Biochemist: The target is 50S ribosomal protein L35Ae from Conexivisphaera calida.

Target sequence: MGPSMRAIIVGYRRGPGKIYQDVALVRVLSWDRSTDLRGWNVVAVDAKGNRYEGIVIRRHGNGDVVRVRFKPNLPGQMIGHPVDMQPGPNMKAN

Starting binder sequence: QEEEEEEEELENRMYALYYDIAEQFEAEHGDDPEFRALIERSFALVEQRNFAELYRVFEQIADLEDQ

Predicted complex (target, then binder):
């Protein structure tokens, strides 16, 4: 299938006096930043087997972090957990 | 074949997820005229399954949120 990447949930997006609970910050491991990750599918599964699926919206800052909107929202317990990422539909795949 | 059916199921699941994300944006910003045009475009792009352009519109909405 196409390429995949591993990543780690590092937190939630924040604003003045506000935490955006539906927007996770995800640090992508071994990402050289030349690959456009917008629209990539992100999957997290907790210890109980609950599945959380998200979409990369954009980069966050100048590093290896992207913003991911999950449905349903990630619980705070998922911070620090690994996730898997793969290209979404209609992206060029190998 | 089974492989084609699996890809179709993935696309349908991703379609639902993209639709849900557009609905999140609408719930958060639907009353703001500046966002409304982008949100309406995102729904149209989901319906068209034009996902390459959809990702760009989602980023534009997020950029607007940052202002």
């Amino acid at each position: 299938m196409g390429p995949s990447m591993r990543a780690i949930i590092v937190g939630y997006r924040r604003g003045p006096g506000k935490i955006y609970q539906d927007v996770a910050l995800v640090r992508v491991l071994s990402w050289d930043r030349s690959t456009d990750l917008r629209g990539w599918n992100v999957v997290a599964v907790d210890a109980k087997g609950n599945r959380y699926e998200g979409i990369v919206i954009r980069r966050h800052g100048n590093g290896d972090v992207v913003r991911v909107r999950f449905k349903p929202n990630l619980p705070g317990q998922m911070i620090g957990h690994p996730v898997d990422m793969q290209p979404g539909p209609n992206m060029k795949a190998n | 074949q089974e492989e084609e059916e699996e890809e179709e199921e993935l696309e349908n699941r991703m379609y639902a997820l993209y639709y849900d994300i557009a609905e999140q944006f609408e719930a958060e910003h639907g009353d703001d005229p500046e966002f409304r045009a982008l949100i309406e475009r995102s729904f149209a792009l989901v319906e068209q399954r034009n996902f390459a352009e959809l990702y760009r519109v989602f980023e534009q909405i997020a950029d607007l949120e940052d202002q």

Structural biologist: Nothing here is measured; structures and outcomes alike are computed predictions.

Biochemist: In what direction, if any, would F25Y move predicted binding?

Structural biologist: Downward. Either ring at this helix 1 position rests against target R69, so the contacts don't explain the loss. The starting design remains the template, our best so far.

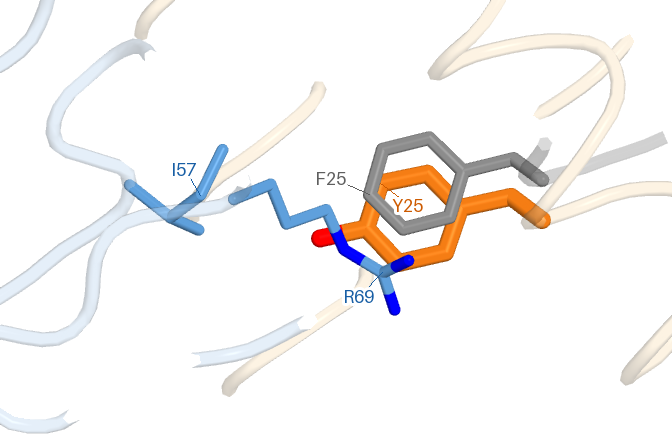
F25Y near target I57 and R69, with the old side chain gray, the new one orange and target residues blue. Dashes in these pictures mark polar contacts in a single prediction; the text counts only contacts that most of the models share.

Biochemist: Does A62G weaken or strengthen the modelled association?

Structural biologist: It weakens it greatly. A62, in helix 3, lies against target R58, and the variant has no reliable placement. Glycine removes the methyl group and may loosen the helix.

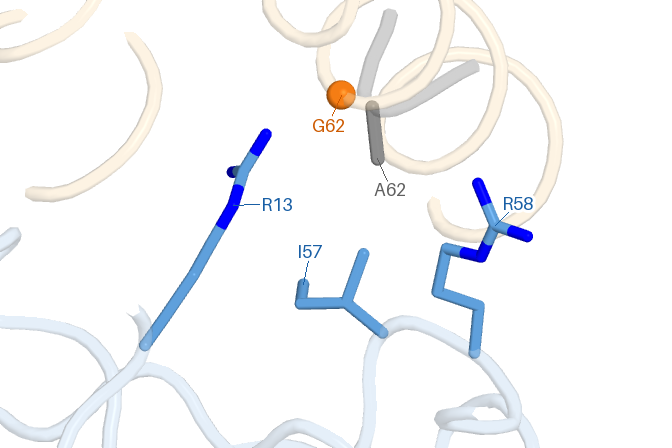
A62G near target R13, I57 and R58.

Biochemist: Before I order E11A+Y55A, does it hurt binding?

Structural biologist: No, it's predicted to help, and becomes the template. Position 11, in helix 1, still meets target P89. In helix 3, A55 keeps target R38 but gives up the tyrosine's contacts with G39, M91 and the P89 backbone. Meanwhile, binder Y18 gains a hydrogen bond to the target's G39 backbone, and binder Q24 one to target D22. Less bulk may let the helices settle closer, though neither replacement is tested alone.

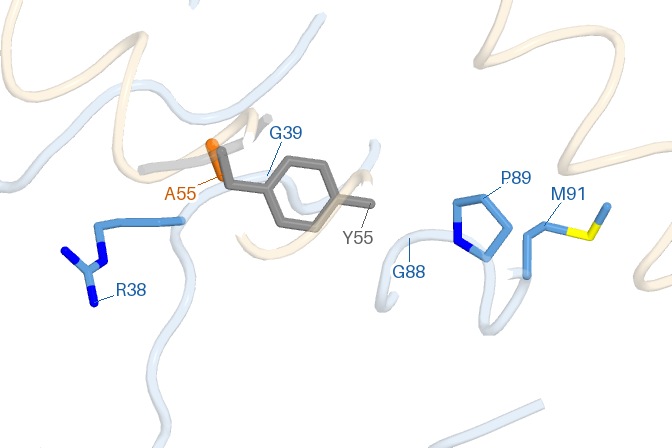
Y55A near target R38, G39, P89 and M91.

Biochemist: After F25Y on this template, is binding more or less avid?

Structural biologist: Less avid, the prediction suggests. The tyrosine now hydrogen-bonds to target R69, and binder Q24 to target K71, yet we keep phenylalanine. Perhaps the hydroxyl costs more in lost hydration than it recovers.

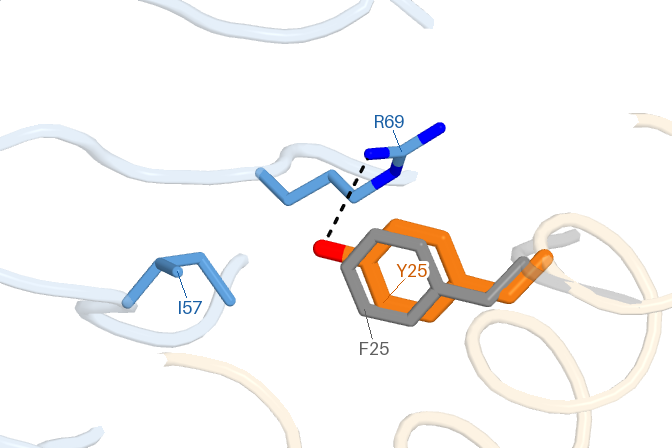
F25Y near target I57 and R69.

Biochemist: What is the net effect of R56A+E59K?

Structural biologist: A large predicted loss, with no trustworthy docking. In helix 3, removing R56 should ease repulsion from target R38, but E59 forms a salt bridge with that same arginine. I suspect the charge reversal.

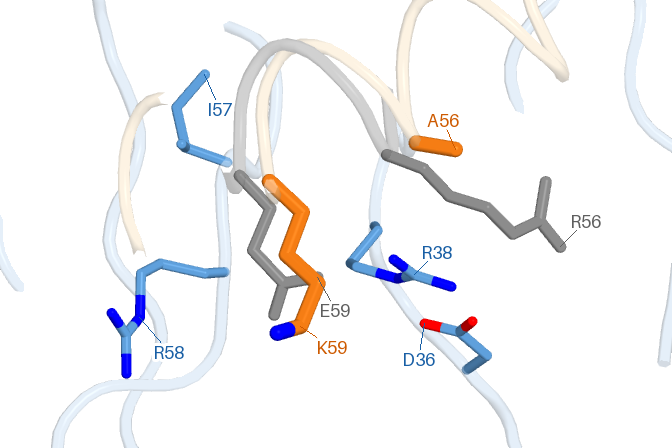
R56A+E59K near target D36, R38 and R58.

Biochemist: Which way would D20Q+A55Q move binding?

Structural biologist: Sharply downward in the prediction, and the binder's position becomes uncertain. D20, in helix 1, only grazes target K71, while A55 sits against target R38. Lost charge or added bulk could be responsible.

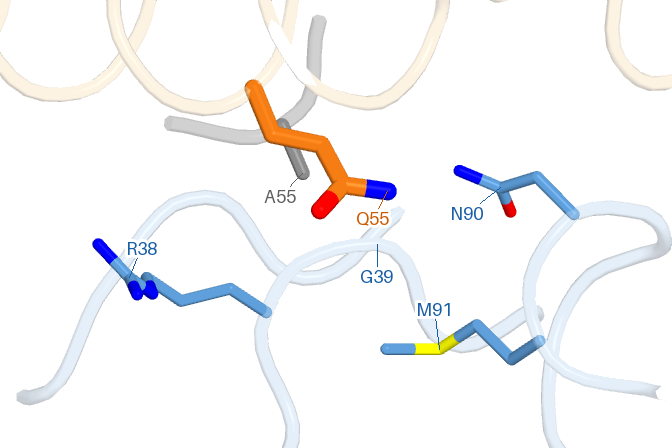
A55Q near target R38, G39 and M91.

Biochemist: Does M14E+D63K weaken or strengthen the association?

Structural biologist: It's expected to weaken it severely, leaving no dependable arrangement. M14, in helix 1, nestles among target N41, I55 and P89, probably a poor home for a charge. D63, in helix 3, pairs with target R58, which lysine should repel. Either could suffice.

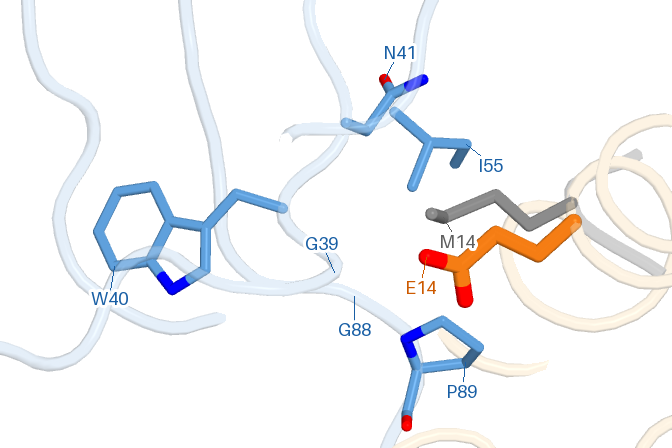
M14E, overlaid on the template's pose, near target N41, I55 and P89.

Biochemist: Before I order M14H+A55Q, would binding suffer?

Structural biologist: Yes, heavily, by the prediction, and no convincing complex emerges. Histidine may fit poorly where flexible methionine meets target I55 and P89. But A55Q also features in an earlier loss, so I can't single out position 14.

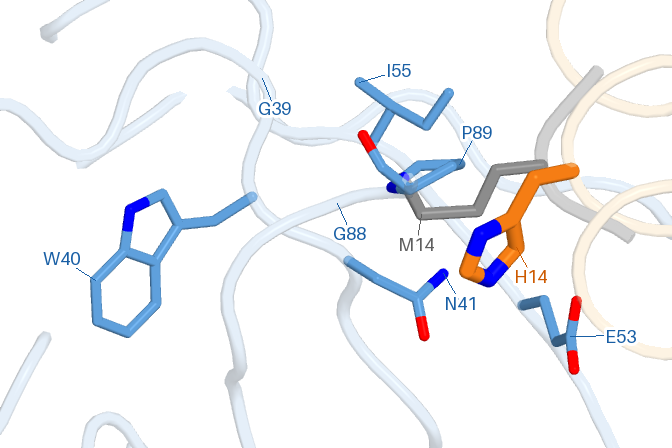
M14H near target N41, I55 and P89.

Biochemist: After L10R+E59D, does the binder hold on more or less avidly?

Structural biologist: More avidly, the model suggests, so this is the new template. L10, in helix 1, merely brushes the target, whereas arginine lies against target Q86 and hydrogen-bonds to its P87 backbone. E59 forms a salt bridge with target R38; the shorter aspartate bridges to R58 as well. Either replacement could drive the gain.

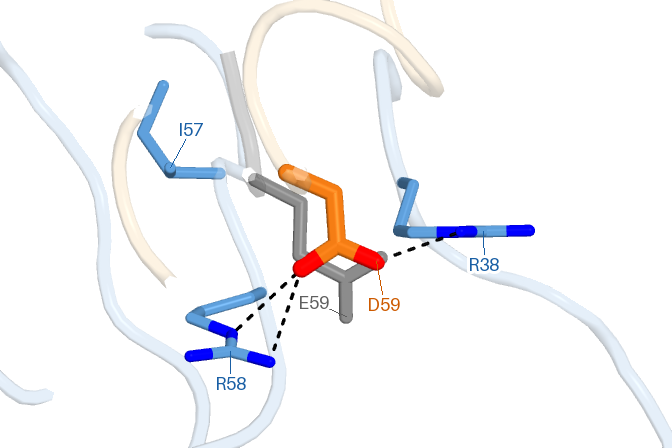
E59D near target R38, I57 and R58.

Biochemist: What net effect does A55I+A62L have?

Structural biologist: A large computed loss. Both helix 3 side chains touch more, I55 adding target G39 and L62 adding target I57. In helix 1, however, binder M14 loses target I55 and binder L17 loses target G54. The bulk may shift the binder's seating, so we keep both alanines.

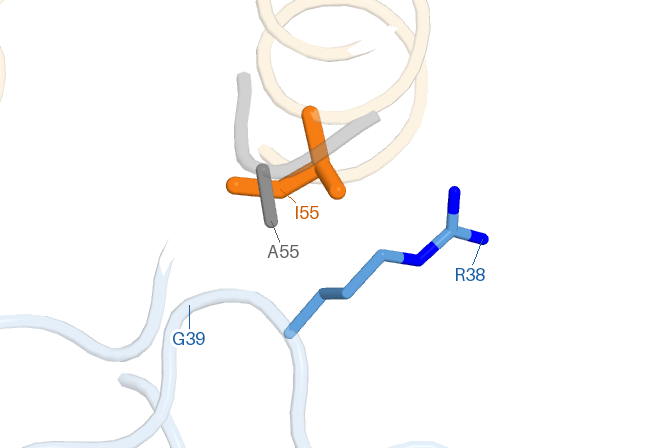
A55I near target R38 and G39.

Biochemist: In what direction would F51L take binding?

Structural biologist: Upward in the prediction, and it joins the template. At this helix 3 position, phenylalanine meets only target P89, while leucine also reaches G88 and M91. Binder Y15 gains contact with P89 too, although binder M14 loses target I55. Leucine's shape may suit this loop better than a flat ring.

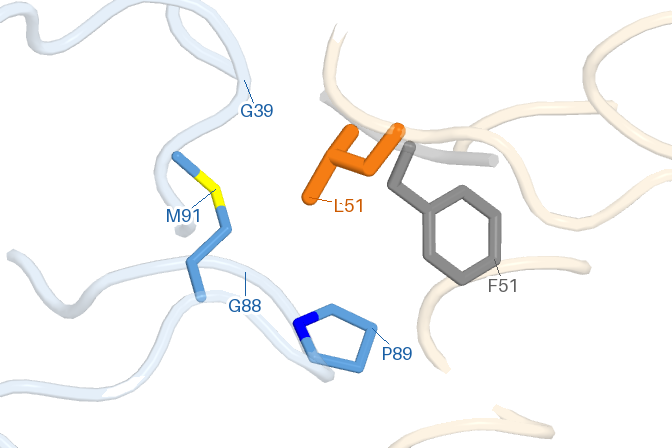
F51L near target G88, P89 and M91.

Biochemist: Does R56K+A62P weaken or strengthen the association?

Structural biologist: It weakens it drastically in the model, with no credible placement. R56K preserves the charge at a position that hardly meets target R38. Proline is the likelier culprit, since it would distort helix 3 where A62 rests on target R58.

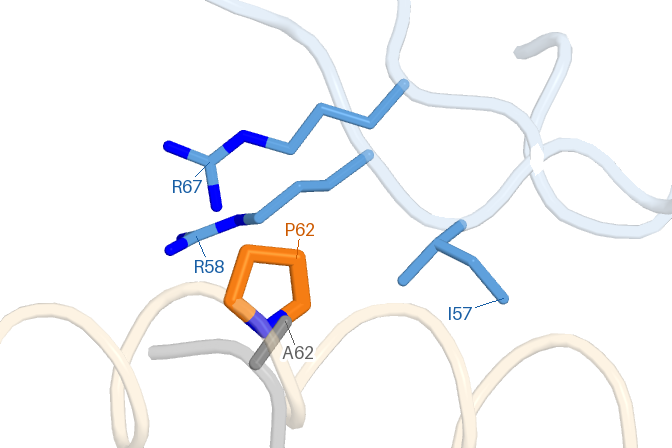
A62P, overlaid on the template's pose, near target I57, R58 and R67.

Biochemist: Before A37V+L51A goes on the order sheet, does it hurt?

Structural biologist: No, it's predicted to be essentially neutral, and the template stays. Position 37, in helix 2, makes no lasting target contact either way. A51 keeps target M91 but loses G88 and P89, so leucine's wider contacts appear dispensable, unless valine compensates.

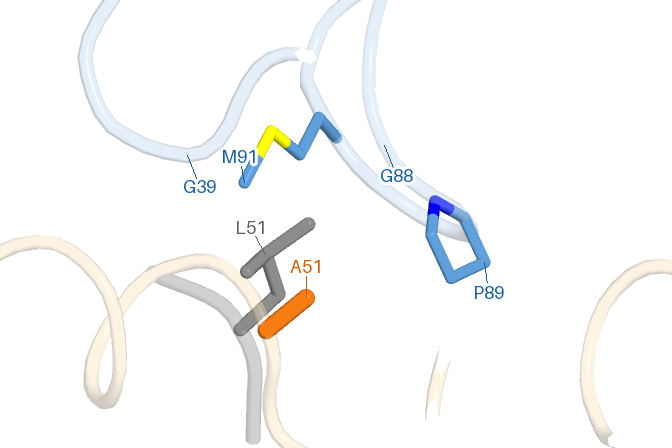
L51A near target G88, P89 and M91.

Biochemist: After F25V, is binding more or less avid?

Structural biologist: Far less avid, by the prediction. Valine scarcely reaches target R69, and binder Y18 and Q24 lose their hydrogen bonds to the backbone of target G39 and F70, respectively. A plain aromatic ring seems to suit that arginine and steady the binder.

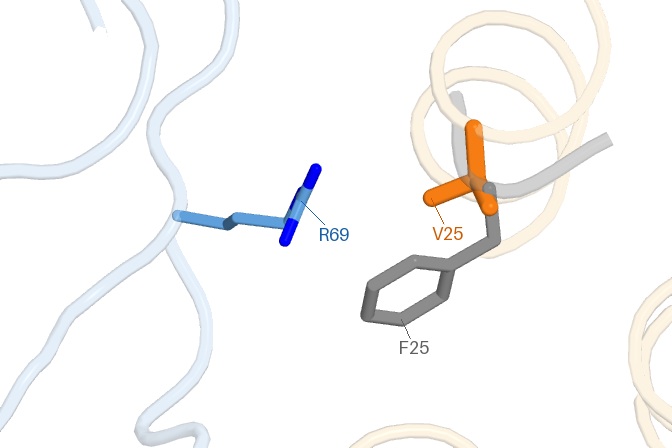
F25V beside target R69.

Biochemist: What is the net effect of D20E+D66Q?

Structural biologist: A steep predicted loss, with the docking unresolved. D20E keeps a negative charge beside target K71. D66, at the end of helix 3, forms salt bridges with target R13, R58 and R67, so neutralizing it is the more plausible cause.

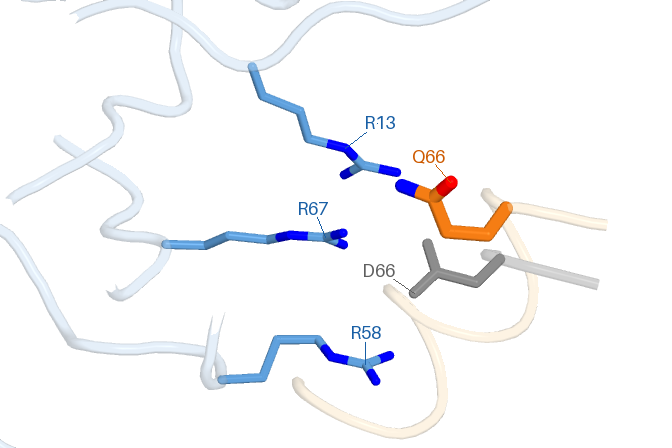
D66Q near target R13, R58 and R67.

Biochemist: Which way would L51M+A55H move binding?

Structural biologist: Downward, as modelled. Methionine gives up target G88, P89 and M91 and only skims K92, while histidine adds target G39 to its R38 contact. Since A51 also loses loop contacts without apparent cost, I lean toward crowding at 55.

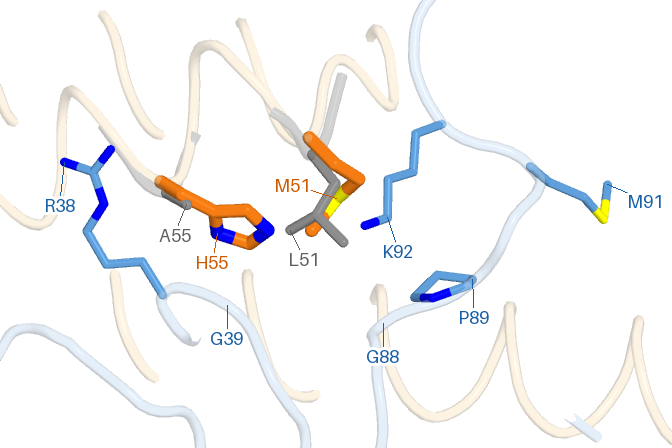
L51M+A55H near target R38, G39, P89, M91 and K92.

Biochemist: Does R10K+I21V weaken or strengthen the association?

Structural biologist: It's predicted to weaken it. Lysine loses arginine's hydrogen bond to the target's P87 backbone and finds no stable partner. V21, in helix 1, still touches target I55 and R69. That suggests charge alone isn't enough at 10, though valine may contribute.

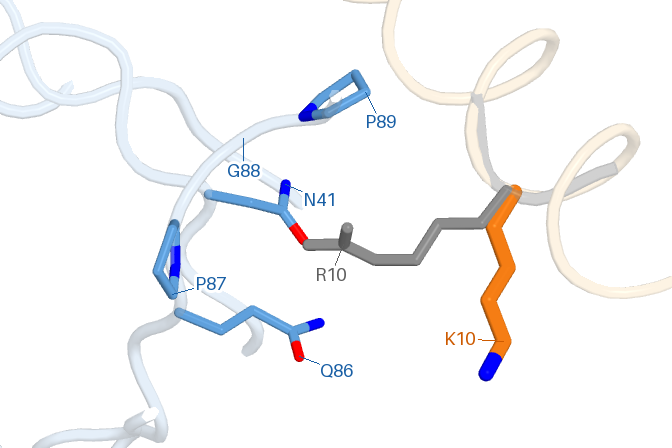
R10K near target Q86, P87 and P89.

Biochemist: Before I order L51I+D59W, would it hurt binding?

Structural biologist: Yes, the predicted damage is large. I51 retains only target M91. Tryptophan lies against target R38, R58 and R59 but forfeits aspartate's salt bridges, and covering these arginines probably cannot substitute for pairing with their charges.

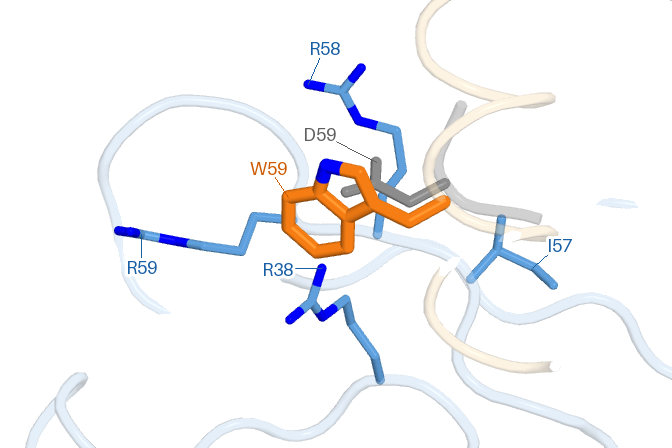
D59W near target R38, R58 and R59.

Biochemist: After I21T, does the binder bind more or less avidly?

Structural biologist: Apparently neither; predicted binding is about the same, and we keep isoleucine. Threonine still meets target I55 and R69 and adds a hydrogen bond to R69, but binder Q24 loses its bonds to R69 and the target's F70 backbone. The changes may cancel.

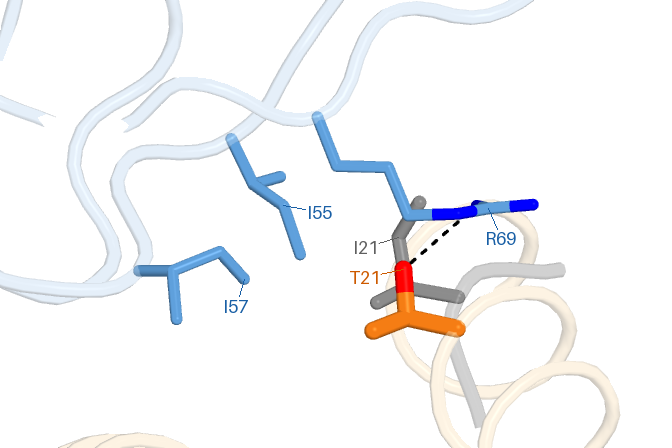
I21T near target I55, I57 and R69.

Biochemist: Which design is best overall?

Structural biologist: The one carrying L10R+E11A+F51L+Y55A+E59D, with a confidently modelled interface and far better predicted binding than the start.

Final sequence: QEEEEEEEERANRMYALYYDIAEQFEAEHGDDPEFRALIERSFALVEQRNLAELARVFDQIADLEDQ

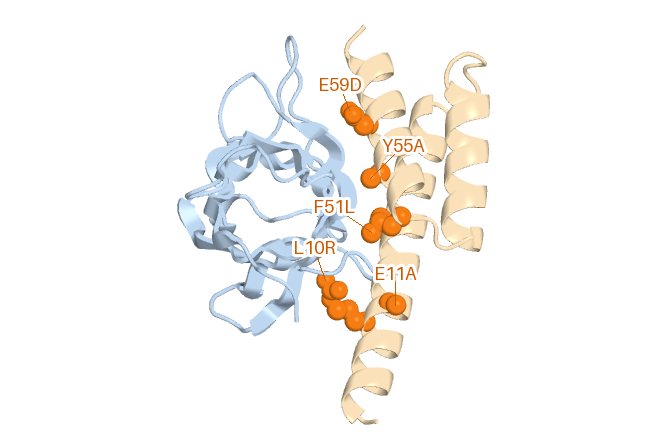
The final complex, with the target pale blue, the binder pale orange and side chains that differ from the start as orange spheres.

Biochemist: What does this target want from a binder?

Structural biologist: The predictions favor acids along helix 3, at 59, 63, 65 and 66, facing target R13, R38, R58, R67 and R69. They favor small alanines at 55 and 62, and leucine at 51 beside the target's P89 loop, though alanine seems tolerated there.

In helix 1, they favor arginine at 10 for the target's P87 backbone, alanine at 11, and phenylalanine at 25 against target R69. M14, L17, Y18 and I21 cover the surface around target I55 and P89, with threonine acceptable at 21, while Q24 supplies hydrogen bonds.

They disfavor tyrosine or valine at 25 and glycine at 62. With less certainty, because those replacements come in pairs, they disfavor losing the helix 3 acids, polar side chains at 14, bulk at 55 or 62, and proline at 62.